Scientist: An isoleucine sits among acidic residues near the start of our target, an archaeal DUF86 domain-containing protein. What does an antibody Fv need to fit there?

Target: MGLEIIDKLEMLEEYINNLRELQQHSLEELANDYVLRGAVERYMQVSLECMLDIGEMIISMERIKRPDAYKEIFRTLGENGILPEAFARKLEPAAGFRNVLVHMYAKVDLERLYDNLQKGVEDMELYLEYIARYLAGKED

Starting Fv: VH: EVQLVESGAEVKKPGSSVKVSCKASGYDFLEASTHWVRQAPGQGLEWMGGIILHRGTTYYAQKFQGRVTITADESTSTAYMELSSLRSEDTAVYYCARSLVGLRARFDVWGQGTTVTVSS VL: QSALTQPASVSGSLGQSVTISCTGTSSNIGGNGRVSWYQQHPGKAPNLMIYEHRRPSGVSNRFSGSKSGNTASLTISGLQAEDEADYYCSSEAGKNIYVFGGGTKLTVL

Folding the sequences together gives this model.
């Protein structure tokens, strides 16, 4: 069980590394290159999904009451002391954004996508840090 | 408490080998990578290599490729660094350091250092 | 060779600020390699002070880090006597490969 979560942490780290490379592009490049835009959308989606999966695995491992909706996973982690509550609240919109990415139609705002790329990677890295330290603190 | 405890000081002759141990406690050994960083007298820090414990994968600085071997024993939560064909330039303090999986590029816990002296 | 370049020494007066630079190449800092900063007092192991722009728990808010292009910077404000130490930057230089700077001796006047 611990090894399965560790594998997911590595997977998320690799997705984040891909997003860090994608961050080096400008909004103009994103506007003019649909292959680049597709990569940003896809890696944002899979990163957010990986974060939610990790959260669900921890909720199961700790035998915490499973939330009614997948989008409530970050809140549940905050309420149970796995994430700081302020940080968990900051992450709550990310579950909603993942739903937007899954249903990407003509309504995807390029500036919103770019802003989430530029601002969101740091939050994903902080999530990794809180989870990694939580898991390390449980081993004795 | 999270800590790394290294083996004691060594005095070696040129051409021999040294093996330094690094025992981890206070965390899940498999959740981390363990790295070796040395420091010659009056000199800076030099990364030598590391091992990702849950995969058993090793990485080495080009300078030490072929002379350094990093291993680990899960049952004792201990990492090892062996440096062969020692020269006087290998006289240094050898540190082990931890980096948690998912938190690469940050060595947040260090051993106390092992002094290795190479003299004829 | 692909070591990161730091000034050999810097100095500052009590209460003032100093900045220590760390310059690399496209194979490390300039290639989006993650940068960390370590403080080392004489006879002691290094201590992680900064990862990118973030401080580990227990590190004074007087320490801050930044990066632009090939150069990372450590800034120490409100200098205190105990800040006198050697400071090292490190960077990723490829997957699971790391390099350190040559170190900077900080003297507090």
């Amino acid at each position: 069980m611990g090894l399965e979560i560790i594998d997911k942490l590595e997977m998320l780290e690799e997705y984040i590394n891909n997003l860090r490379e994608l961050q080096q592009h400008s909004l103009e490049e994103l506007a003019n290159d649909y292959v680049l835009r597709g990569a940003v959308e896809r890696y944002m989606q899979v990163s957010l999904e990986c974060m939610l999966d990790i959260g669900e695995m921890i909720i199961s491992m700790e035998r915490i009451k499973r939330p009614d909706a997948y989008k409530e996973i970050f809140r549940t982690l905050g309420e149970n002391g796995i994430l700081p509550e302020a940080f968990a609240r900051k992450l709550e919109p990310a579950a909603g954004f993942r739903n937007v990415l899954v249903h990407m139609y003509a309504k995807v705002d390029l500036e919103r996508l770019y802003d989430n790329l530029q601002k969101g990677v740091e939050d994903m890295e902080l999530y990794l840090e809180y989870i990694a330290r939580y898991l390390a603190g449980k081993e004795d | 408490e999270v800590q790394l405890v290294e083996s004691g000081a060594e005095v070696k002759k040129p051409g021999s080998s040294v093996k330094v141990s690094c025992k981890a406690s206070g965390y899940d050994f498999l959740e981390a990578s363990t790295h070796w960083v040395r420091q010659a007298p009056g000199q800076g820090l030099e990364w030598m290599g590391g091992i990702i414990l849950h995969r058993g994968t090793t990485y080495y600085a080009q300078k030490f490729q072929g002379r350094v071997t990093i291993t680990a024993d899960e049952s004792t939560s201990t990492a090892y660094m062996e440096l062969s064909s020692l020269r006087s330039e290998d006289t240094a303090v050898y540190y082990c350091a931890r980096s948690l999986v998912g938190l690469r590029a940050r060595f947040d816990v260090w051993g106390q250092g092992t002094t290795v002296t190479v003299s004829s | 060779q692909s070591a990161l370049t730091q000034p050999a020494s810097v100095s500052g007066s009590l209460g003032q600020s100093v900045t220590i630079s760390c310059t690399g190449t496209s194979s490390n800092i300039g290639g989006n390699g993650r940068v960390s900063w370590y403080q080392q007092h004489p006879g002691k192991a290094p201590n992680l002070m900064i990862y990118e722009h973030r401080r580990p728990s227990g590190v004074s808010n007087r320490f801050s880090g930044s990066k632009s292009g090939n150069t990372a910077s450590l800034t120490i404000s409100g200098l205190q006597a105990e800040d006198e130490a050697d400071y090292y930057c490190s960077s990723e230089a490829g997957k699971n490969i790391y390099v350190f700077g040559g170190g900077t001796k900080l003297t507090v006047l």

Colleague: That is I6, part of a mostly helical site. Every structure and binding verdict here comes from calculation, not measurement. Numbering runs sequentially along each chain. Antibody residues carry HC or LC for heavy or light chain, and the rest are the target's.

Scientist: Take HC G26Y/V101E. HC G26 in CDR-H1 grazes A136 and E139, and HC V101 in CDR-H3 rests against I6. What happens?

Colleague: Predicted binding is far weaker, with no reliable pose. A carboxylate probably suits neither the nonpolar I6 nor nearby E10, though either substitution could be responsible. The start remains the parent.

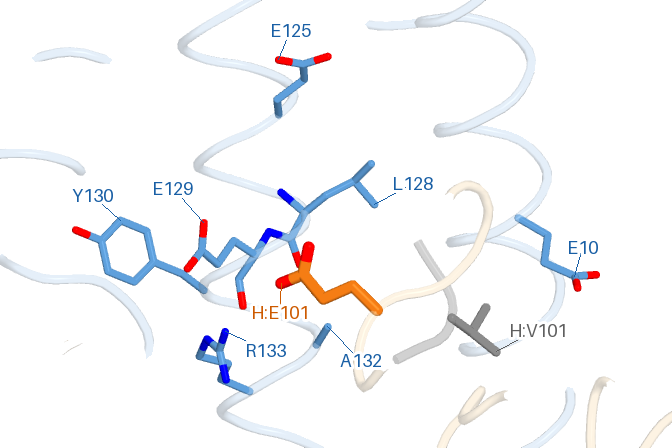
HC V101E laid onto the parent's pose near E10, E129 and A132, with the old side chain gray, the new orange and target residues blue. In every panel, a dashed line is a polar contact in that particular model; only those that persist from model to model count as bonds in the text.

Scientist: And HC R55K with LC R34F/R54S? HC R55 skims D7 and E10. Both LC arginines form salt bridges with E125, and LC R34 also hydrogen-bonds to N17 and lies against the like-charged R20.

Colleague: The calculation strongly disfavors this mutant and cannot place it confidently. Losing both positive partners of E125 is a plausible cause.

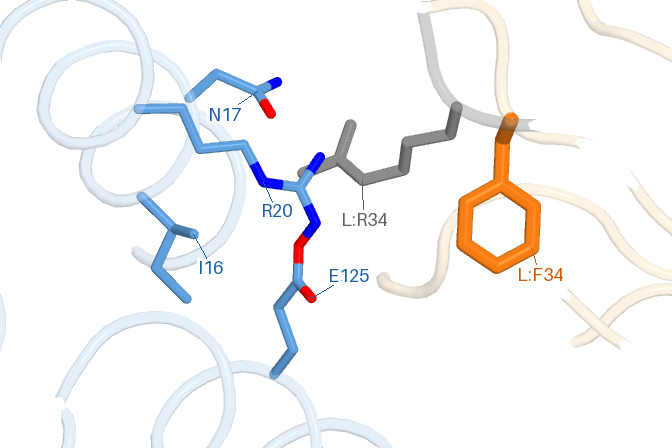
LC R34F beside I16, N17, R20 and E125.

Scientist: What about HC D28N, where the CDR-H1 aspartate just brushes E139?

Colleague: It is expected to help and becomes the parent. The asparagine settles against E139, and HC R55 gains a salt bridge to D7. A neutral amide likely spares the loop repulsion from E139.

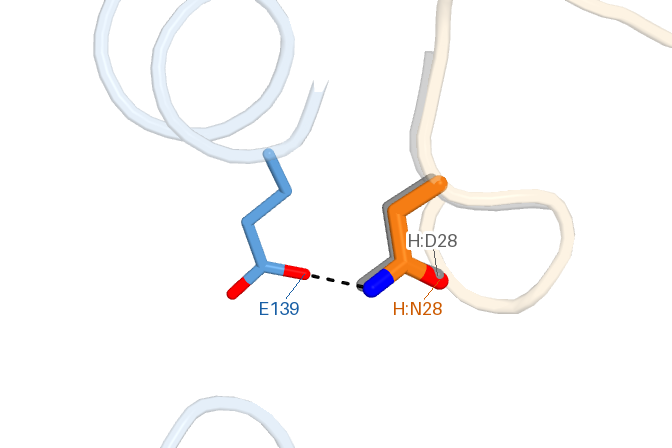
HC D28N beside E139.

Scientist: How does HC R55D/V101Y/D108G fare? HC R55 pairs with D7 and E10, HC V101 contacts I6 and E10, and HC D108 pairs with R133.

Colleague: The modelled interface deteriorates. The tyrosine adds L9 to its contacts, but the other two positions disengage, and HC E31 loses I6, L135 and A136. Placing an acid near D7 and E10 probably costs something, and the ring may displace CDR-H1.

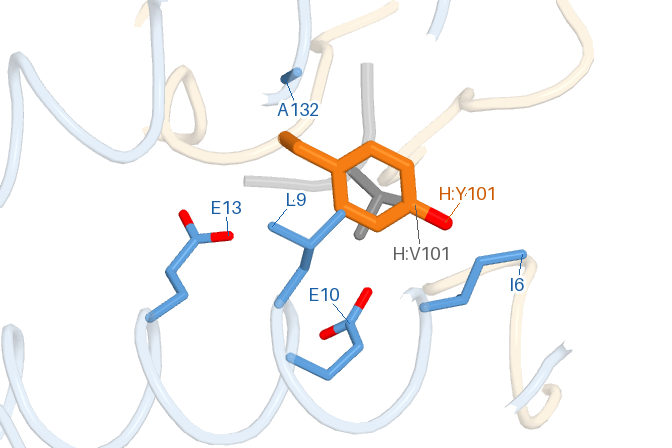
HC V101Y among I6, L9, E10 and E13.

Scientist: HC E31 lies against I6 and L135 and hydrogen-bonds to the A136 backbone, while HC G102 hardly reaches E13 and L128. What of HC E31M/G102A?

Colleague: Predicted binding is stronger, and both substitutions carry forward. The methionine nestles among I6, A132, L135 and A136, and the alanine meets L9, E13 and L128. HC N28 gains a backbone hydrogen bond with A136. Fuller coverage of nonpolar surface is the likely reason, though the credit cannot be divided.

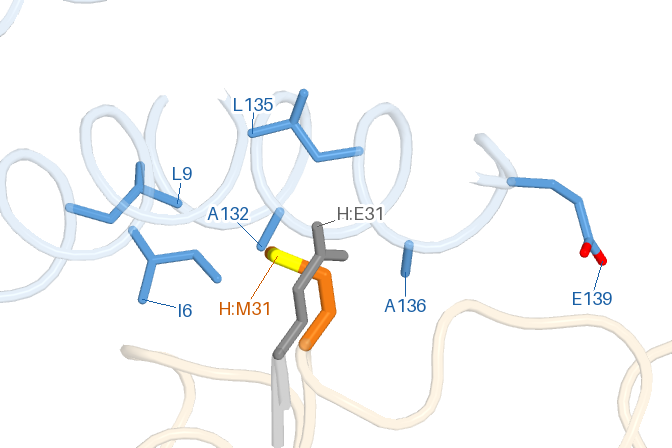
HC E31M among I6, A132, L135 and A136.

Scientist: HC R104 has a salt bridge with E13. What does HC R104Y do?

Colleague: The modelled interaction is essentially unchanged, so the parent stays. The tyrosine only grazes E10 and E13, while LC R34 picks up a salt bridge to E13, which may compensate.

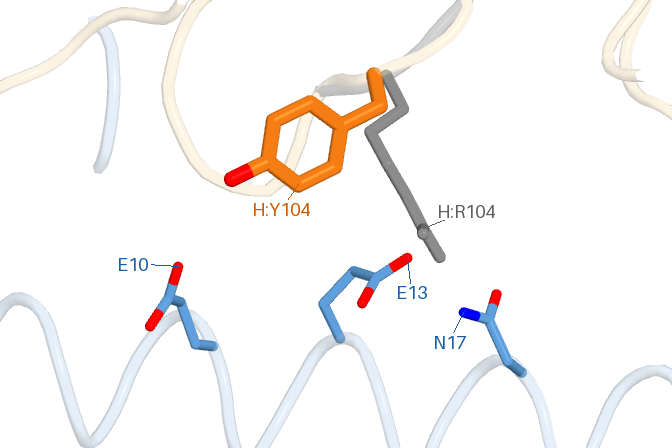
HC R104Y near E10, E13 and N17.

Scientist: And HC L100T? That leucine leans on R133 and A136.

Colleague: It is expected to hurt. Threonine scarcely reaches A132 and A136, so this spot seems to need a longer, more hydrophobic side chain.

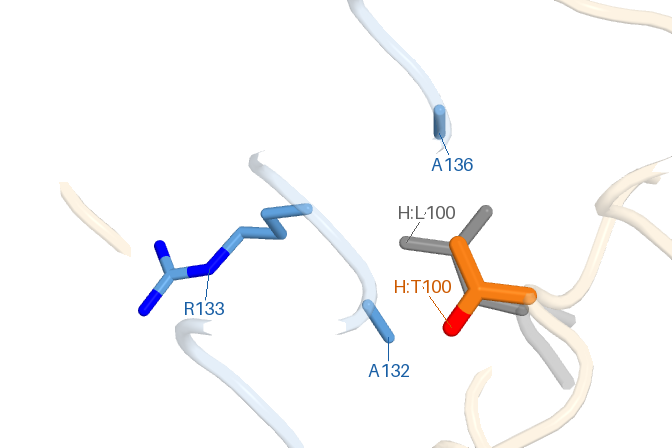
HC L100T beside A132, R133 and A136.

Scientist: Consider HC R55H/A102D with LC R34D. HC R55 pairs with E10, HC A102 touches L9, E13 and L128, and LC R34 contacts N17, R20 and E125.

Colleague: The modelled interaction gets much weaker. The histidine hydrogen-bonds to E10, but HC D102 sits close to E10 and E13. LC D34 pairs with R20 yet faces E125, and HC R104 leaves E13. Repulsion between acids probably outweighs the new pairings.

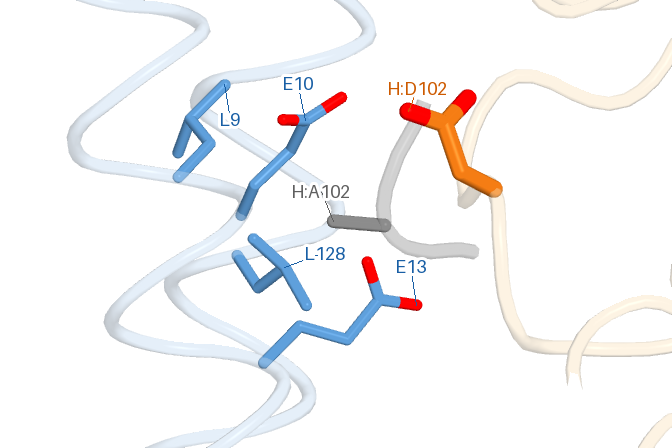
HC A102D among L9, E10, E13 and L128.

Scientist: What about HC T34V with LC I97T? Neither original residue has a lasting target contact.

Colleague: Predicted binding holds level, and neither is kept. LC N32 gains a hydrogen bond to the N17 backbone, but both new side chains stay off the target, presumably why little changes.

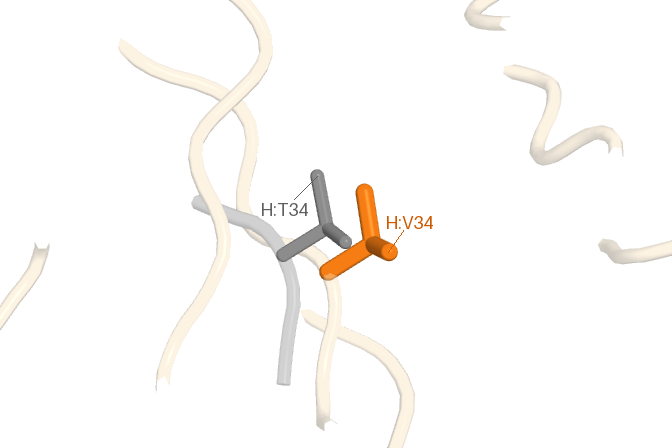
HC T34V, with no target residue near enough to draw.

Scientist: And HC A102L with LC Y51K/K95E? The alanine sits against L9, E13 and L128, while neither LC residue steadily touches the target.

Colleague: This mutant is disfavored by the calculation. The leucine adds E10 to its contacts, LC K51 pairs with E129 but approaches the positive R133, and LC E95 stays clear. HC M31 and HC L103 lose A132, and HC L100 loses A136. The bulkier leucine may lever its neighbours away, although the lysine could also contribute.

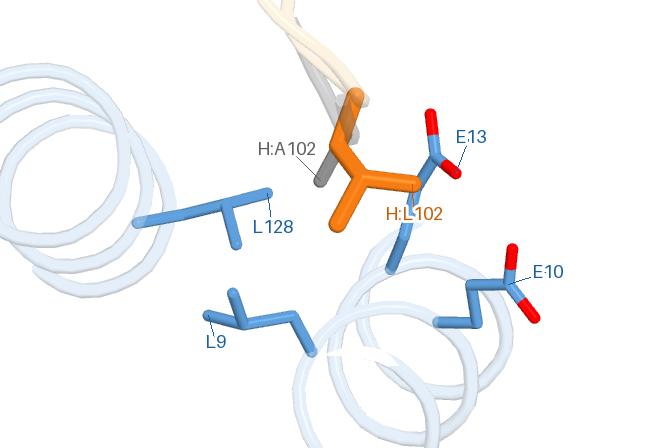
HC A102L among L9, E10, E13 and L128.

Scientist: HC D108 forms a salt bridge with R133. How does HC D108N compare?

Colleague: The calculation is indifferent, and the aspartate stays. The bridge disappears, but so does the close approach of HC R98 to R133. Lost attraction and relieved repulsion may cancel.

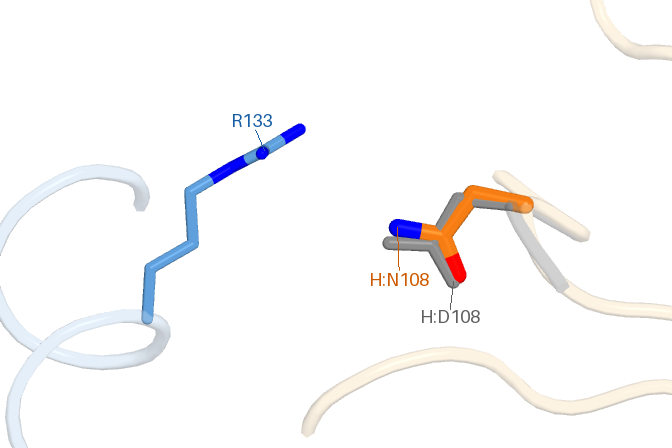
HC D108N near R133.

Scientist: What of HC N28D/A102G with LC G33Y? HC N28 touches A136 and bonds to its backbone, HC A102 meets L9, E13 and L128, and LC G33 brushes R20.

Colleague: Predicted binding is about the same, so the parent stands. The aspartate keeps the backbone bond and touches E139, while the glycine and tyrosine make only glancing contacts. HC M31 and HC V101 now reach L9, perhaps covering for the missing methyl. In this setting, neither HC N28 nor HC A102 looks indispensable.

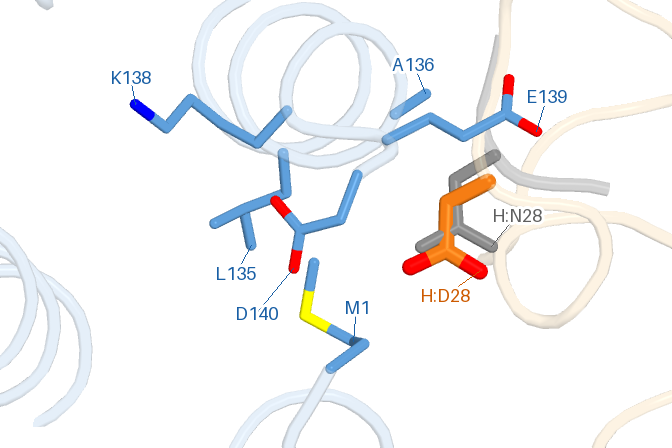
HC N28D near L135, A136, K138 and E139.

Scientist: How about HC S99Q/R104P/R106Q? The serine has no stable contact, HC R104 pairs with E13, and HC R106 with E129.

Colleague: The modelled interface improves, making this the parent. Both salt bridges go: the proline only skims E13, and HC Q106 hydrogen-bonds to R133. HC Q99 stays off the target. A neutral amide may suit the surroundings of R133, and proline may stiffen the loop, but the contacts alone do not explain the gain.

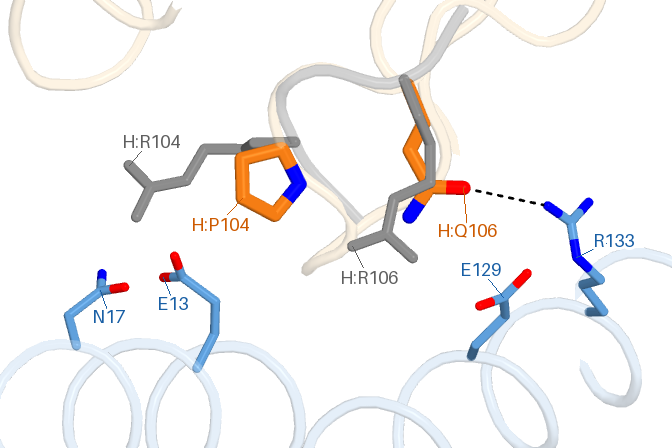
HC R104P/R106Q near E13, N17, E129 and R133.

Scientist: And HC L100W/P104Y with LC R34Q? The leucine rests on A132 and R133, the proline grazes E13, and the arginine still contacts N17, R20 and E125.

Colleague: That is expected to hurt badly, and no dependable pose emerges. Tryptophan may be too large, and glutamine cannot form a salt bridge with E125. Tyrosine at HC position 104 is tolerated in the earlier parent, making it the lesser suspect.

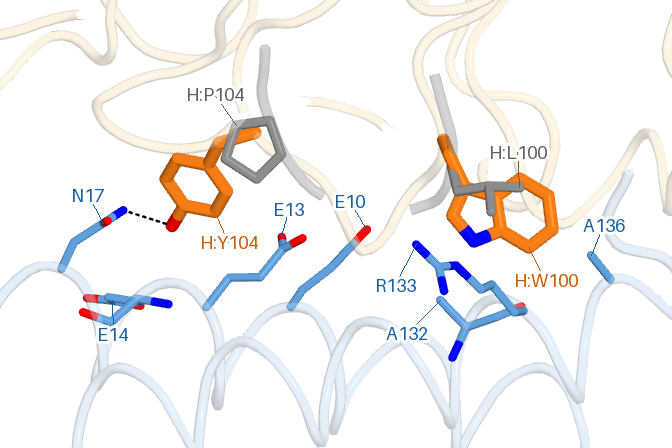
HC L100W/P104Y near E13, A132, R133 and A136.

Scientist: What about HC R55Y/Q106R with LC R34D? HC R55 pairs with D7 and E10, HC Q106 bonds to R133, and LC R34 has those same partners, N17, R20 and E125.

Colleague: Predicted binding is weaker. The tyrosine touches L3 and hydrogen-bonds to D7, HC R106 hardly reaches E129, and HC H54 loses E10. LC D34 pairs with R20 but lies near E13. Giving up salt bridges to the target's acids is the likely cost.

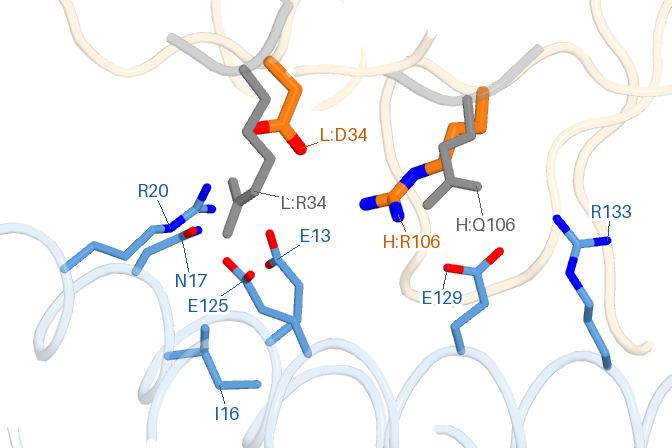
LC R34D and HC Q106R near E13, R20, E125, E129 and R133.

Scientist: Which design comes out best overall?

Colleague: The one carrying HC D28N/E31M/S99Q/G102A/R104P/R106Q, with LC unchanged. Its predicted binding is far stronger than the start's, and its pose is confident.

Its sequence: VH: EVQLVESGAEVKKPGSSVKVSCKASGYNFLMASTHWVRQAPGQGLEWMGGIILHRGTTYYAQKFQGRVTITADESTSTAYMELSSLRSEDTAVYYCARQLVALPAQFDVWGQGTTVTVSS VL: QSALTQPASVSGSLGQSVTISCTGTSSNIGGNGRVSWYQQHPGKAPNLMIYEHRRPSGVSNRFSGSKSGNTASLTISGLQAEDEADYYCSSEAGKNIYVFGGGTKLTVL

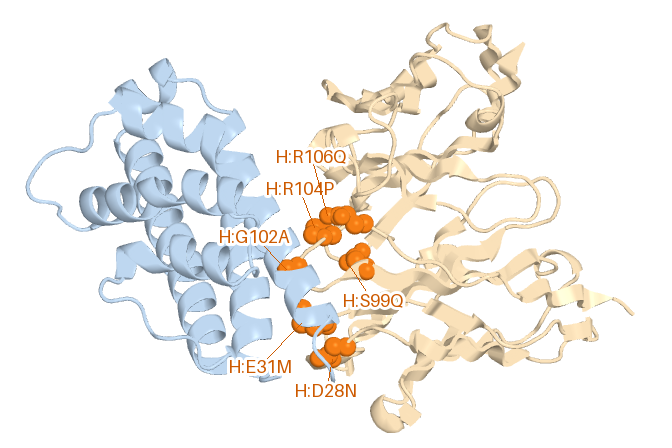
The whole final complex, with the target pale blue, the binder pale orange and side chains that differ from the start as orange spheres.

Scientist: So what does this target want from a binder?

Colleague: The predictions favor a closely fitted nonpolar centre, with HC M31, HC L100, HC V101, a small residue at HC 102, and HC L103 covering I6, L9, L128, A132, L135 and A136. Of these, only HC L100 is tested alone.

Around that centre they favor positive partners for the acids: HC R55 for D7 and E10, and LC R34 and LC R54 for E125. Every mutant replacing these is disfavored, though always alongside other substitutions. Some salt bridges appear dispensable, since neutral residues serve at HC 104, HC 106 and HC 108. The predictions argue against new acids facing D7, E10, E13 or E125, a short polar residue at HC 100 and, less certainly, extra bulk at HC 100 to 102.